Mutations in a nanobody against a Deinococcus transcriptional regulator

The starting design was a nanobody (VHH) that lay against a mostly helical surface of a predicted transcriptional regulator from Deinococcus, using all three CDR loops and part of its framework. All structures and binding changes here were computed, not observed.

Target sequence: MVAKTDKGPTESRVTFGRRLREERQKRQMTLEDLAEASGITWSYIAQVEVGRRNISVDNMHLLAAGVGVPLRELL

Starting nanobody: QWQLVESGGGLVQAGGSLRLSCTASGFVSEILKRGWYRQTAGNEREWVAFILRSGKALYADSVKGRFTISRDNAKNTVYLQMNSLKPEDTAVYYCAAPARGELGLSWGQGTPVTVSS

In silico complex, binder last:
Amino acid sequence: MVAKTDKGPTESRVTFGRRLREERQKRQMTLEDLAEASGITWSYIAQVEVGRRNISVDNMHLLAAGVGVPLRELL
Amino acid sequence: QWQLVESGGGLVQAGGSLRLSCTASGFVSEILKRGWYRQTAGNEREWVAFILRSGKALYADSVKGRFTISRDNAKNTVYLQMNSLKPEDTAVYYCAAPARGELGLSWGQGTPVTVSS
Repeated sequence: MVAKTDKGPTESRVTFGRRLREERQKRQMTLEDLAEASGITWSYIAQVEVGRRNISVDNMHLLAAGVGVPLRELL
Repeated sequence: QWQLVESGGGLVQAGGSLRLSCTASGFVSEILKRGWYRQTAGNEREWVAFILRSGKALYADSVKGRFTISRDNAKNTVYLQMNSLKPEDTAVYYCAAPARGELGLSWGQGTPVTVSS
């Protein structure tokens, strides 16, 4: 039996980033609006949304709160 | 430390209006935004409206055009004016803000709103 490490950065990162962008855009928020709401810089958020950042759980929580959804909606 | 205190909920007929208030007490200079959420029984809290430090107001599609969020910085108070209320707006309404030094949001106790048909 092979143990799976399905939390590989690429898959989870891409899913979170895509869903974050979808919720942000649904609310007509700019990257700068989400930066203000979350306390995270807009350039970092841009990289998160395209899956180019290894984001911490704490920062995921801040971004989810910033777009106003529970974190699980973005995972 | 600081607290959020909500008021203004109650029972109202469909088509009616209510104004909710959320007052922040304590040190509040670093609150990035305040928002309103609502929760019906058996469901998760859903976002209703945000007001950013800049004063920009954002609304969920389900309330756009009916609800207005505003702020009085001198009173550290955020308001939600709810017009043209529908039975579907029945929920417990929560004020929330990003928690300083904590994960997620800090919440008030909630104020129940009931809209009868």

Numbering runs sequentially along each chain, not by an antibody scheme. Binder CDR2 residues L52, R53, S54 and K56 gathered around the target's acidic D33 and E36. Binder K33 in CDR1 reached target A37, A65 and G66, while binder Y37, W47 and F50 surrounded target G68. From CDR3, L103 met target D58 and H61, and L105 met target A65. This design was the first incumbent, meaning the best so far, on which the next step was made.

1. The first step changed S to P at position 29, a CDR1 site with no steady target contact. Against the incumbent, the variant tied on predicted affinity. Proline made no lasting contact either, which probably explained the tie, and S29 was kept.

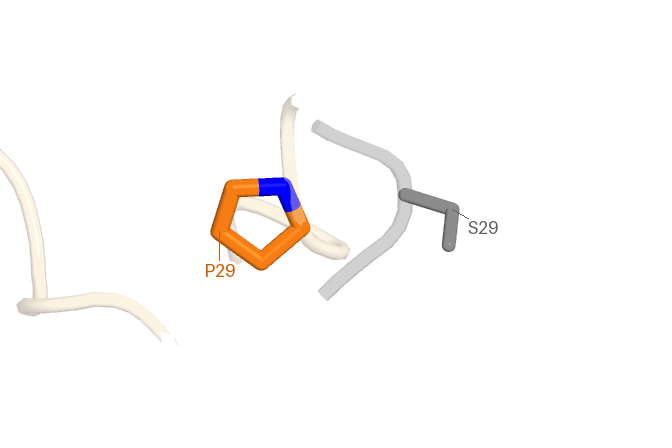
S to P at position 29, with no target residue near enough to draw; close-ups show old side chains in gray, new ones in orange and target residues in blue. Only one of the repeated predictions is pictured each time, with dashes for its possible hydrogen bonds; the text follows the consensus of the predictions, so the two can differ.

2. This step changed G to E at position 104 in CDR3, where glycine had grazed target A65. The variant was expected to bind more weakly than the incumbent. It could not be placed reliably on the target, so its contacts were unknown. The loop may have needed glycine's small size or backbone freedom.

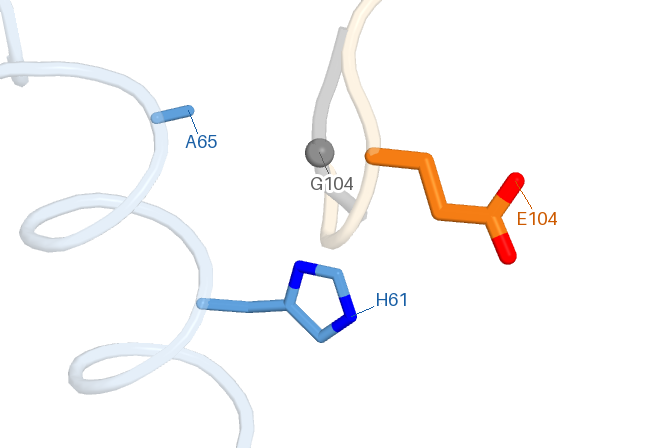
G to E at position 104, overlaid on the earlier pose beside target H61 and A65.

3. The mutation was L to K at position 52 in CDR2, where leucine had rested against target D33. With lysine, the modelled complex was less stable. Its binding geometry was uncertain, and the nearby acidic residues were apparently not enough to make a positive charge useful here.

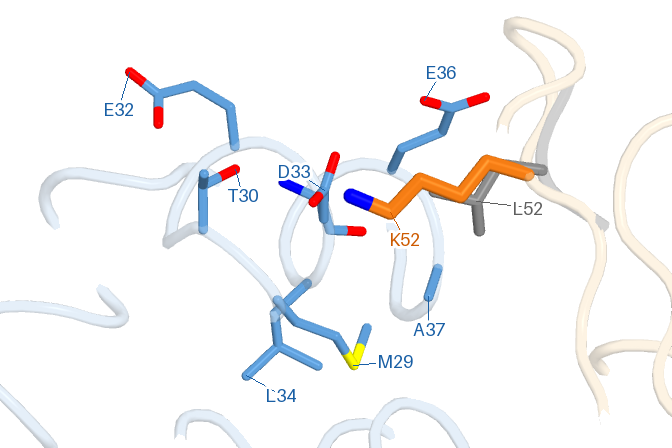
L to K at position 52, overlaid on the earlier pose near target M29, D33, E36 and A37.

4. Next came L to S at position 52, again replacing the leucine beside target D33. Against the incumbent, serine likely lost on binding. No dependable arrangement emerged, but a short polar side chain would plausibly leave bare the surface that leucine had covered.

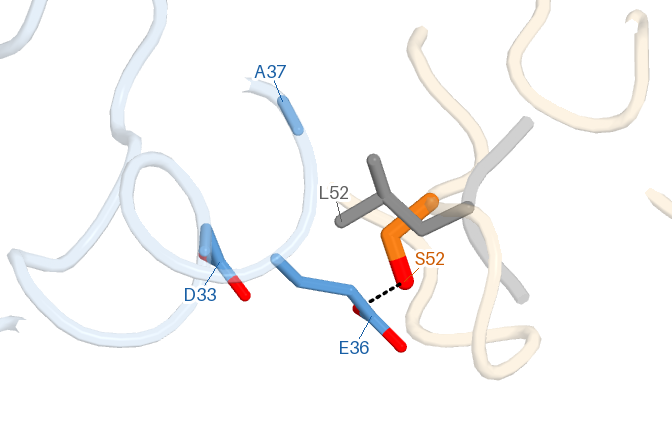
L to S at position 52, with target D33, E36 and A37.

5. This step combined F to I at position 50, L to K at position 52 and S to K at position 54. In the binder, F50 had touched target V67 and G68, L52 had touched target D33, and the S54 backbone had hydrogen-bonded to target E36. The variant lost to the incumbent on predicted affinity. Its placement was unresolved. K52 had already been unfavorable alone, but the share of each mutation could not be separated.

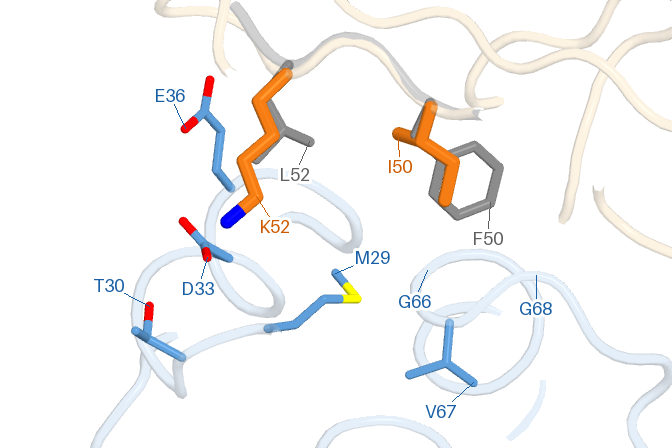
F to I at position 50 and L to K at position 52, overlaid on the earlier pose near target D33, E36, V67 and G68.

6. The mutation L to Y at position 52 put an aromatic ring in place of the leucine against target D33. Weaker binding than the incumbent's was expected. The new contacts could not be assigned. With lysine, serine and tyrosine all disfavored, the site seemed to suit a medium-sized, nonpolar side chain.

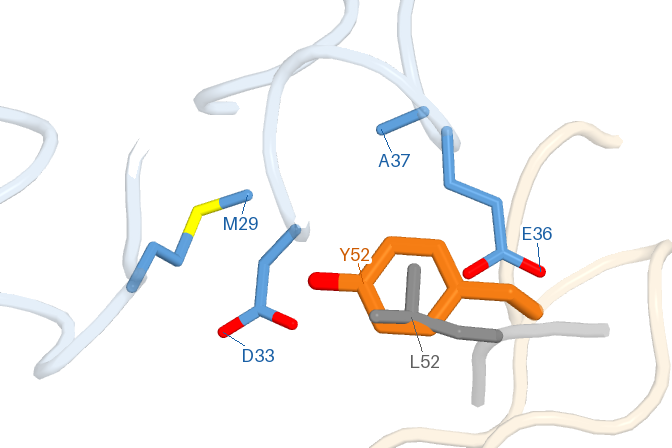
L to Y at position 52, with target M29, D33, E36 and A37.

7. This step changed S to R at position 54, whose backbone had hydrogen-bonded to target E36. The computed complex was about as stable as before. Arginine kept that bond, lay against target E36 and formed salt bridges with both it and target D33. The cost of desolvating and ordering a long charged side chain may have cancelled the benefit, and S54 stayed.

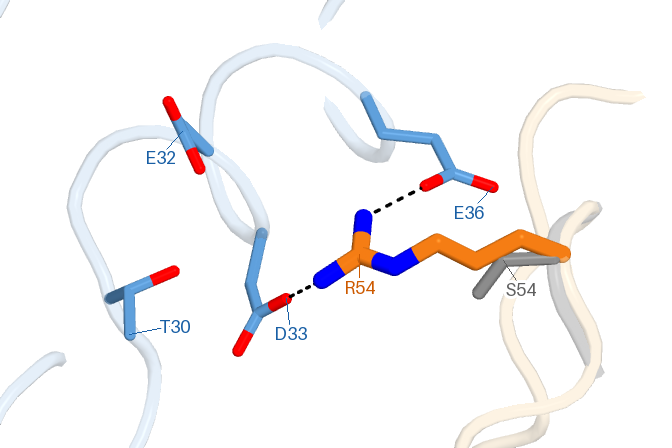
S to R at position 54, with target T30, E32, D33 and E36.

8. Three mutations came together: K to D at position 33, K to Y at position 56 and L to Y at position 105. Binder K33 had touched target A37 and G66 and hydrogen-bonded to the target A65 backbone. Binder K56 had formed a salt bridge with target D33, and binder L105 had leaned on target A65. Against the incumbent, the set likely lost on binding. No trustworthy pose resulted. Removing the salt bridge and adding negative charge near an acidic patch could both have contributed.

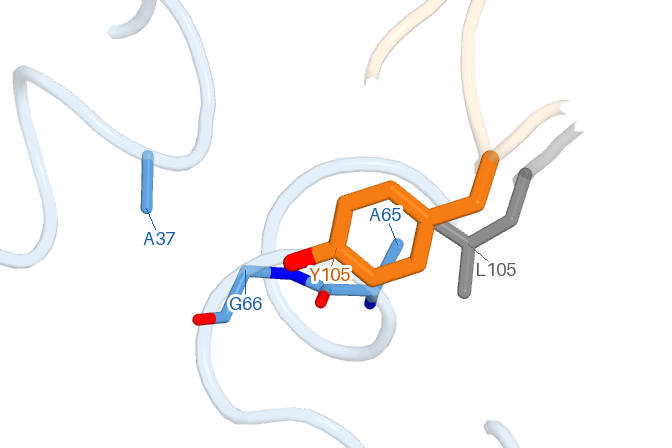
L to Y at position 105, overlaid on the earlier pose with target A37, A65 and G66.

9. The mutation F to W at position 50 enlarged the ring that had lain against target V67 and G68. On predicted affinity, the variant lost to the incumbent. Its position on the target was uncertain, but the larger indole may not have fitted so close to the target backbone.

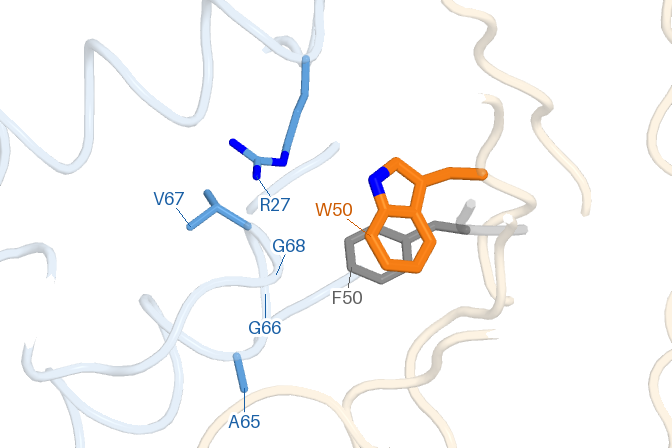
F to W at position 50, with target R27, V67 and G68.

10. This step made K to L at position 33, R to M at position 34 and R to S at position 53. Binder K33 had contacted target A37, A65 and G66, and binder R34 had lacked a steady partner. Binder R53 had lain along target E36, hydrogen-bonding to it through its own backbone. The variant was expected to bind more tightly and became the incumbent. L33 touched target A37, M34 made no steady contact, and S53 kept the backbone bond while adding a side-chain bond to target E36. Binder Y37 also gained a hydrogen bond to the target G68 backbone. Leucine plausibly suited the nonpolar alanine, and serine the carboxylate, but no mutation was tested alone.

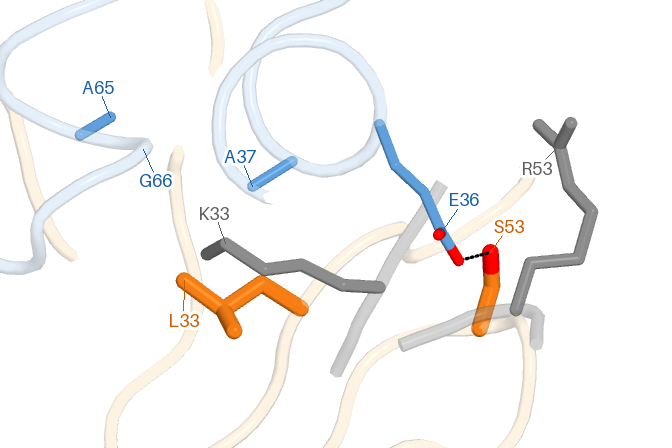
K to L at position 33 and R to S at position 53, with target E36, A37, A65 and G66.

11. The next mutation was Y to K at position 59, a CDR2 residue that had only brushed target Q28. The modelled complex remained about as stable as the new incumbent's. Lysine made the same marginal contact, suggesting a peripheral site, and was not carried forward.

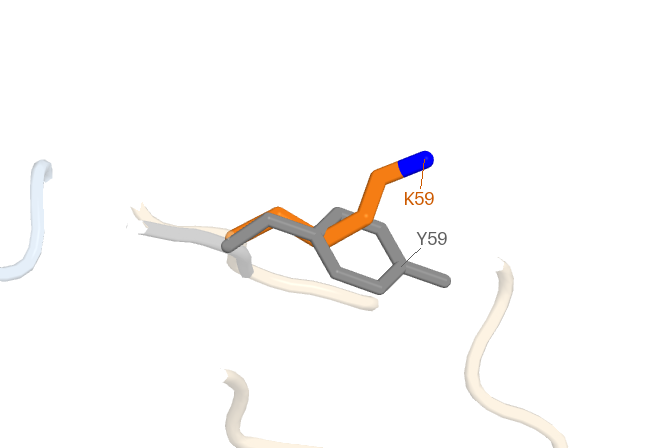
Y to K at position 59, with no target residue near enough to draw.

12. Here L to Y at position 105 was made alone, replacing a leucine that now sat against target A65 and G68. Against the incumbent, tyrosine likely lost on binding. It kept the contact with target A65 but not G68, perhaps because a flat ring followed this surface less well than a branched chain.

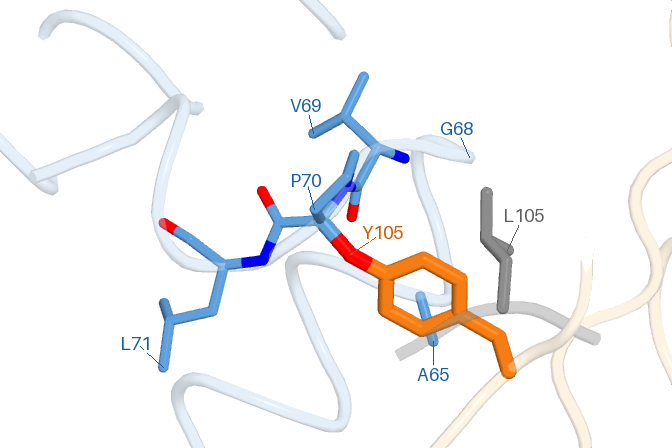
L to Y at position 105, with target A65, G68, V69, P70 and L71.

13. This step changed R to S at position 100 in CDR3, where arginine had skimmed target S38 and L62. The variant tied with the incumbent on predicted affinity. Serine had no steady contact, and the backbone bond from binder S53 to target E36 disappeared. Neither loss seemed to matter much here, and R100 stayed.

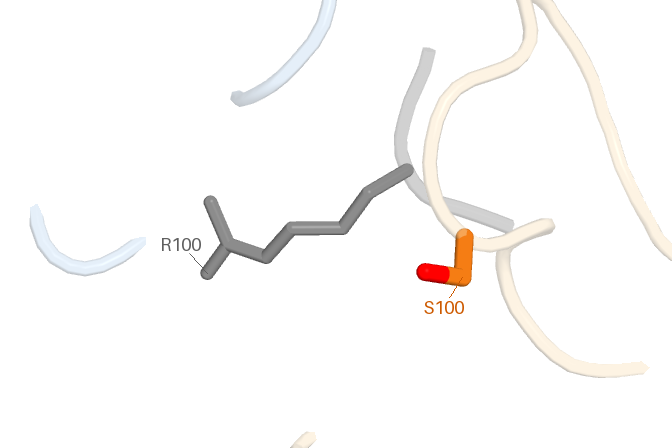
R to S at position 100, with the old binder overlaid on the new pose and no target residue near enough to draw.

14. The mutation was P to A at position 98 in CDR3, where proline had rested on target A65. The variant was expected to bind far more tightly and became the incumbent. Alanine touched the same residue, so the contacts did not explain the gain. Removing the proline ring may have let the loop settle more comfortably.

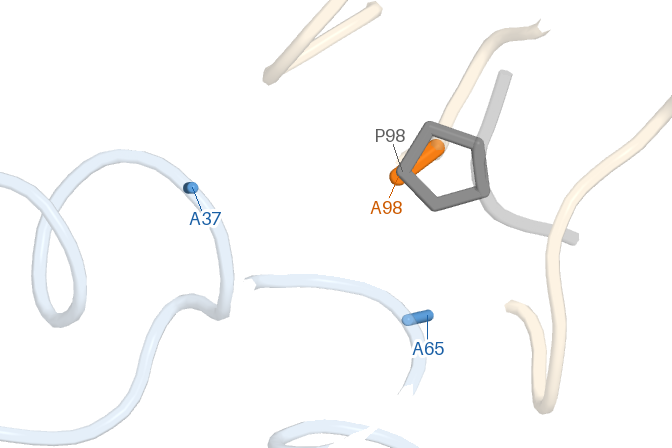
P to A at position 98, with target A37 and A65.

15. This step combined S to N at position 53, A to I at position 98 and L to Q at position 105. Binder S53 had hydrogen-bonded to target E36, A98 had touched target A65, and L105 had covered target A65 and G68. With these mutations, the computed complex was far less stable. N53 kept only the backbone bond, I98 still met target A65, and Q105 touched that alanine and hydrogen-bonded to its backbone but left target G68. Binder L32 lost target S38, and binder L103 lost target H61. Extra bulk at position 98 may have displaced the loops, although any of the mutations could have contributed.

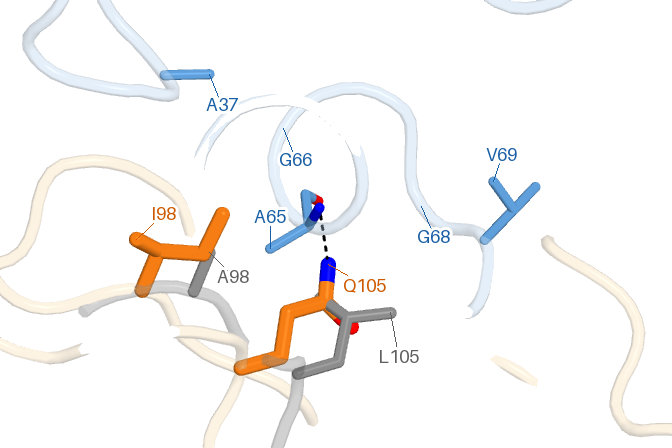
L to Q at position 105 and A to I at position 98, with target A37, A65, G66 and G68.

16. The mutations were S to N at position 54, G to V at position 101 and E to M at position 102. Binder S54 had hydrogen-bonded to target E36 through both backbone and side chain, while G101 and E102 had grazed target L62. Against the incumbent, the set likely lost on binding by a wide margin. N54 lay against target E36 with only the backbone bond, V101 had no steady contact, and M102 still grazed target L62. Binder S53 lost its backbone bond to target E36, while binder Y37 and D61 gained hydrogen bonds to target R27 and Q28, respectively. Disturbed bonding around target E36 or a stiffer CDR3 could have been responsible.

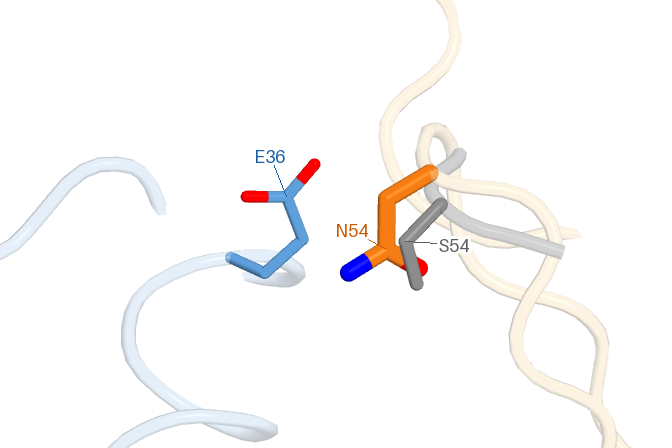
S to N at position 54, with target E36.

17. This step changed A to L at position 98, enlarging the side chain against target A65. The variant lost to the incumbent on predicted affinity. Leucine kept that contact, but binder L32 again parted from target S38, as in step 15. This suggested that bulk here pushed neighboring CDR1 away from the target.

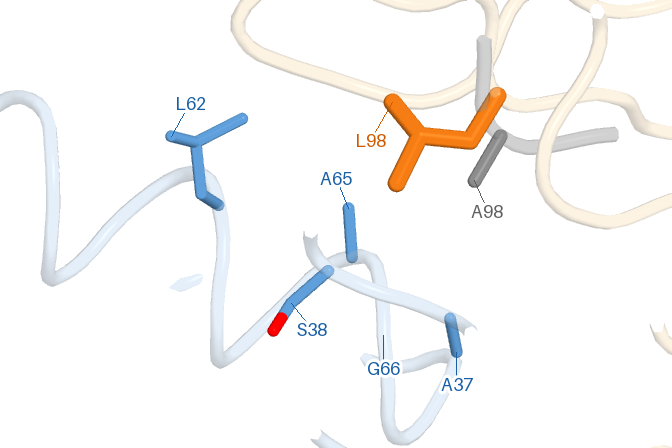
A to L at position 98, with target A37, S38, L62, A65 and G66.

The best design came from step 14 and was predicted to bind far better than the start, with a confidently modelled interface. It carried K to L at position 33, R to M at position 34, R to S at position 53 and P to A at position 98.

Final nanobody: QWQLVESGGGLVQAGGSLRLSCTASGFVSEILLMGWYRQTAGNEREWVAFILSSGKALYADSVKGRFTISRDNAKNTVYLQMNSLKPEDTAVYYCAAAARGELGLSWGQGTPVTVSS

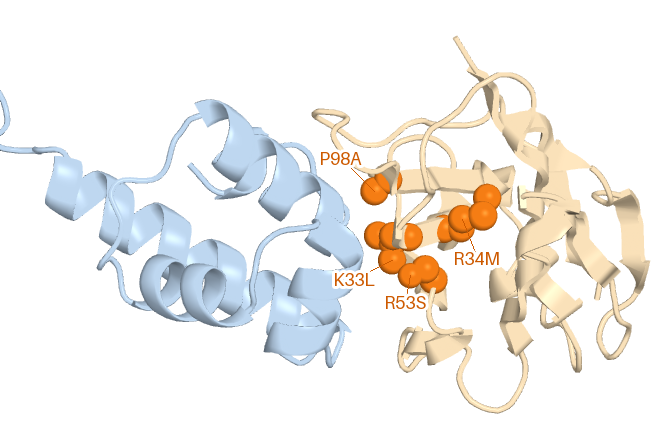
The final complex, with the target in pale blue, the binder in pale orange and side chains that differ from the start as orange spheres.

At the target's acidic D33 and E36, the predictions favored a binder with leucine at 52, hydrogen-bonding serines at 53 and 54, and a salt-bridging lysine at 56. Arginine at 54 was tolerated without benefit. Across target A37 and A65 to G68, they favored nonpolar binder residues L33, F50 and L105, with binder Y37 bonding to the target backbone. Binder L32 covered target A37 and S38, and binder L103 covered target D58, H61 and L62. The clearest single preference was for a small alanine at binder position 98 over proline or leucine. The predictions argued against lysine, serine or tyrosine at binder position 52, tryptophan at 50, glutamate at 104 and tyrosine at 105.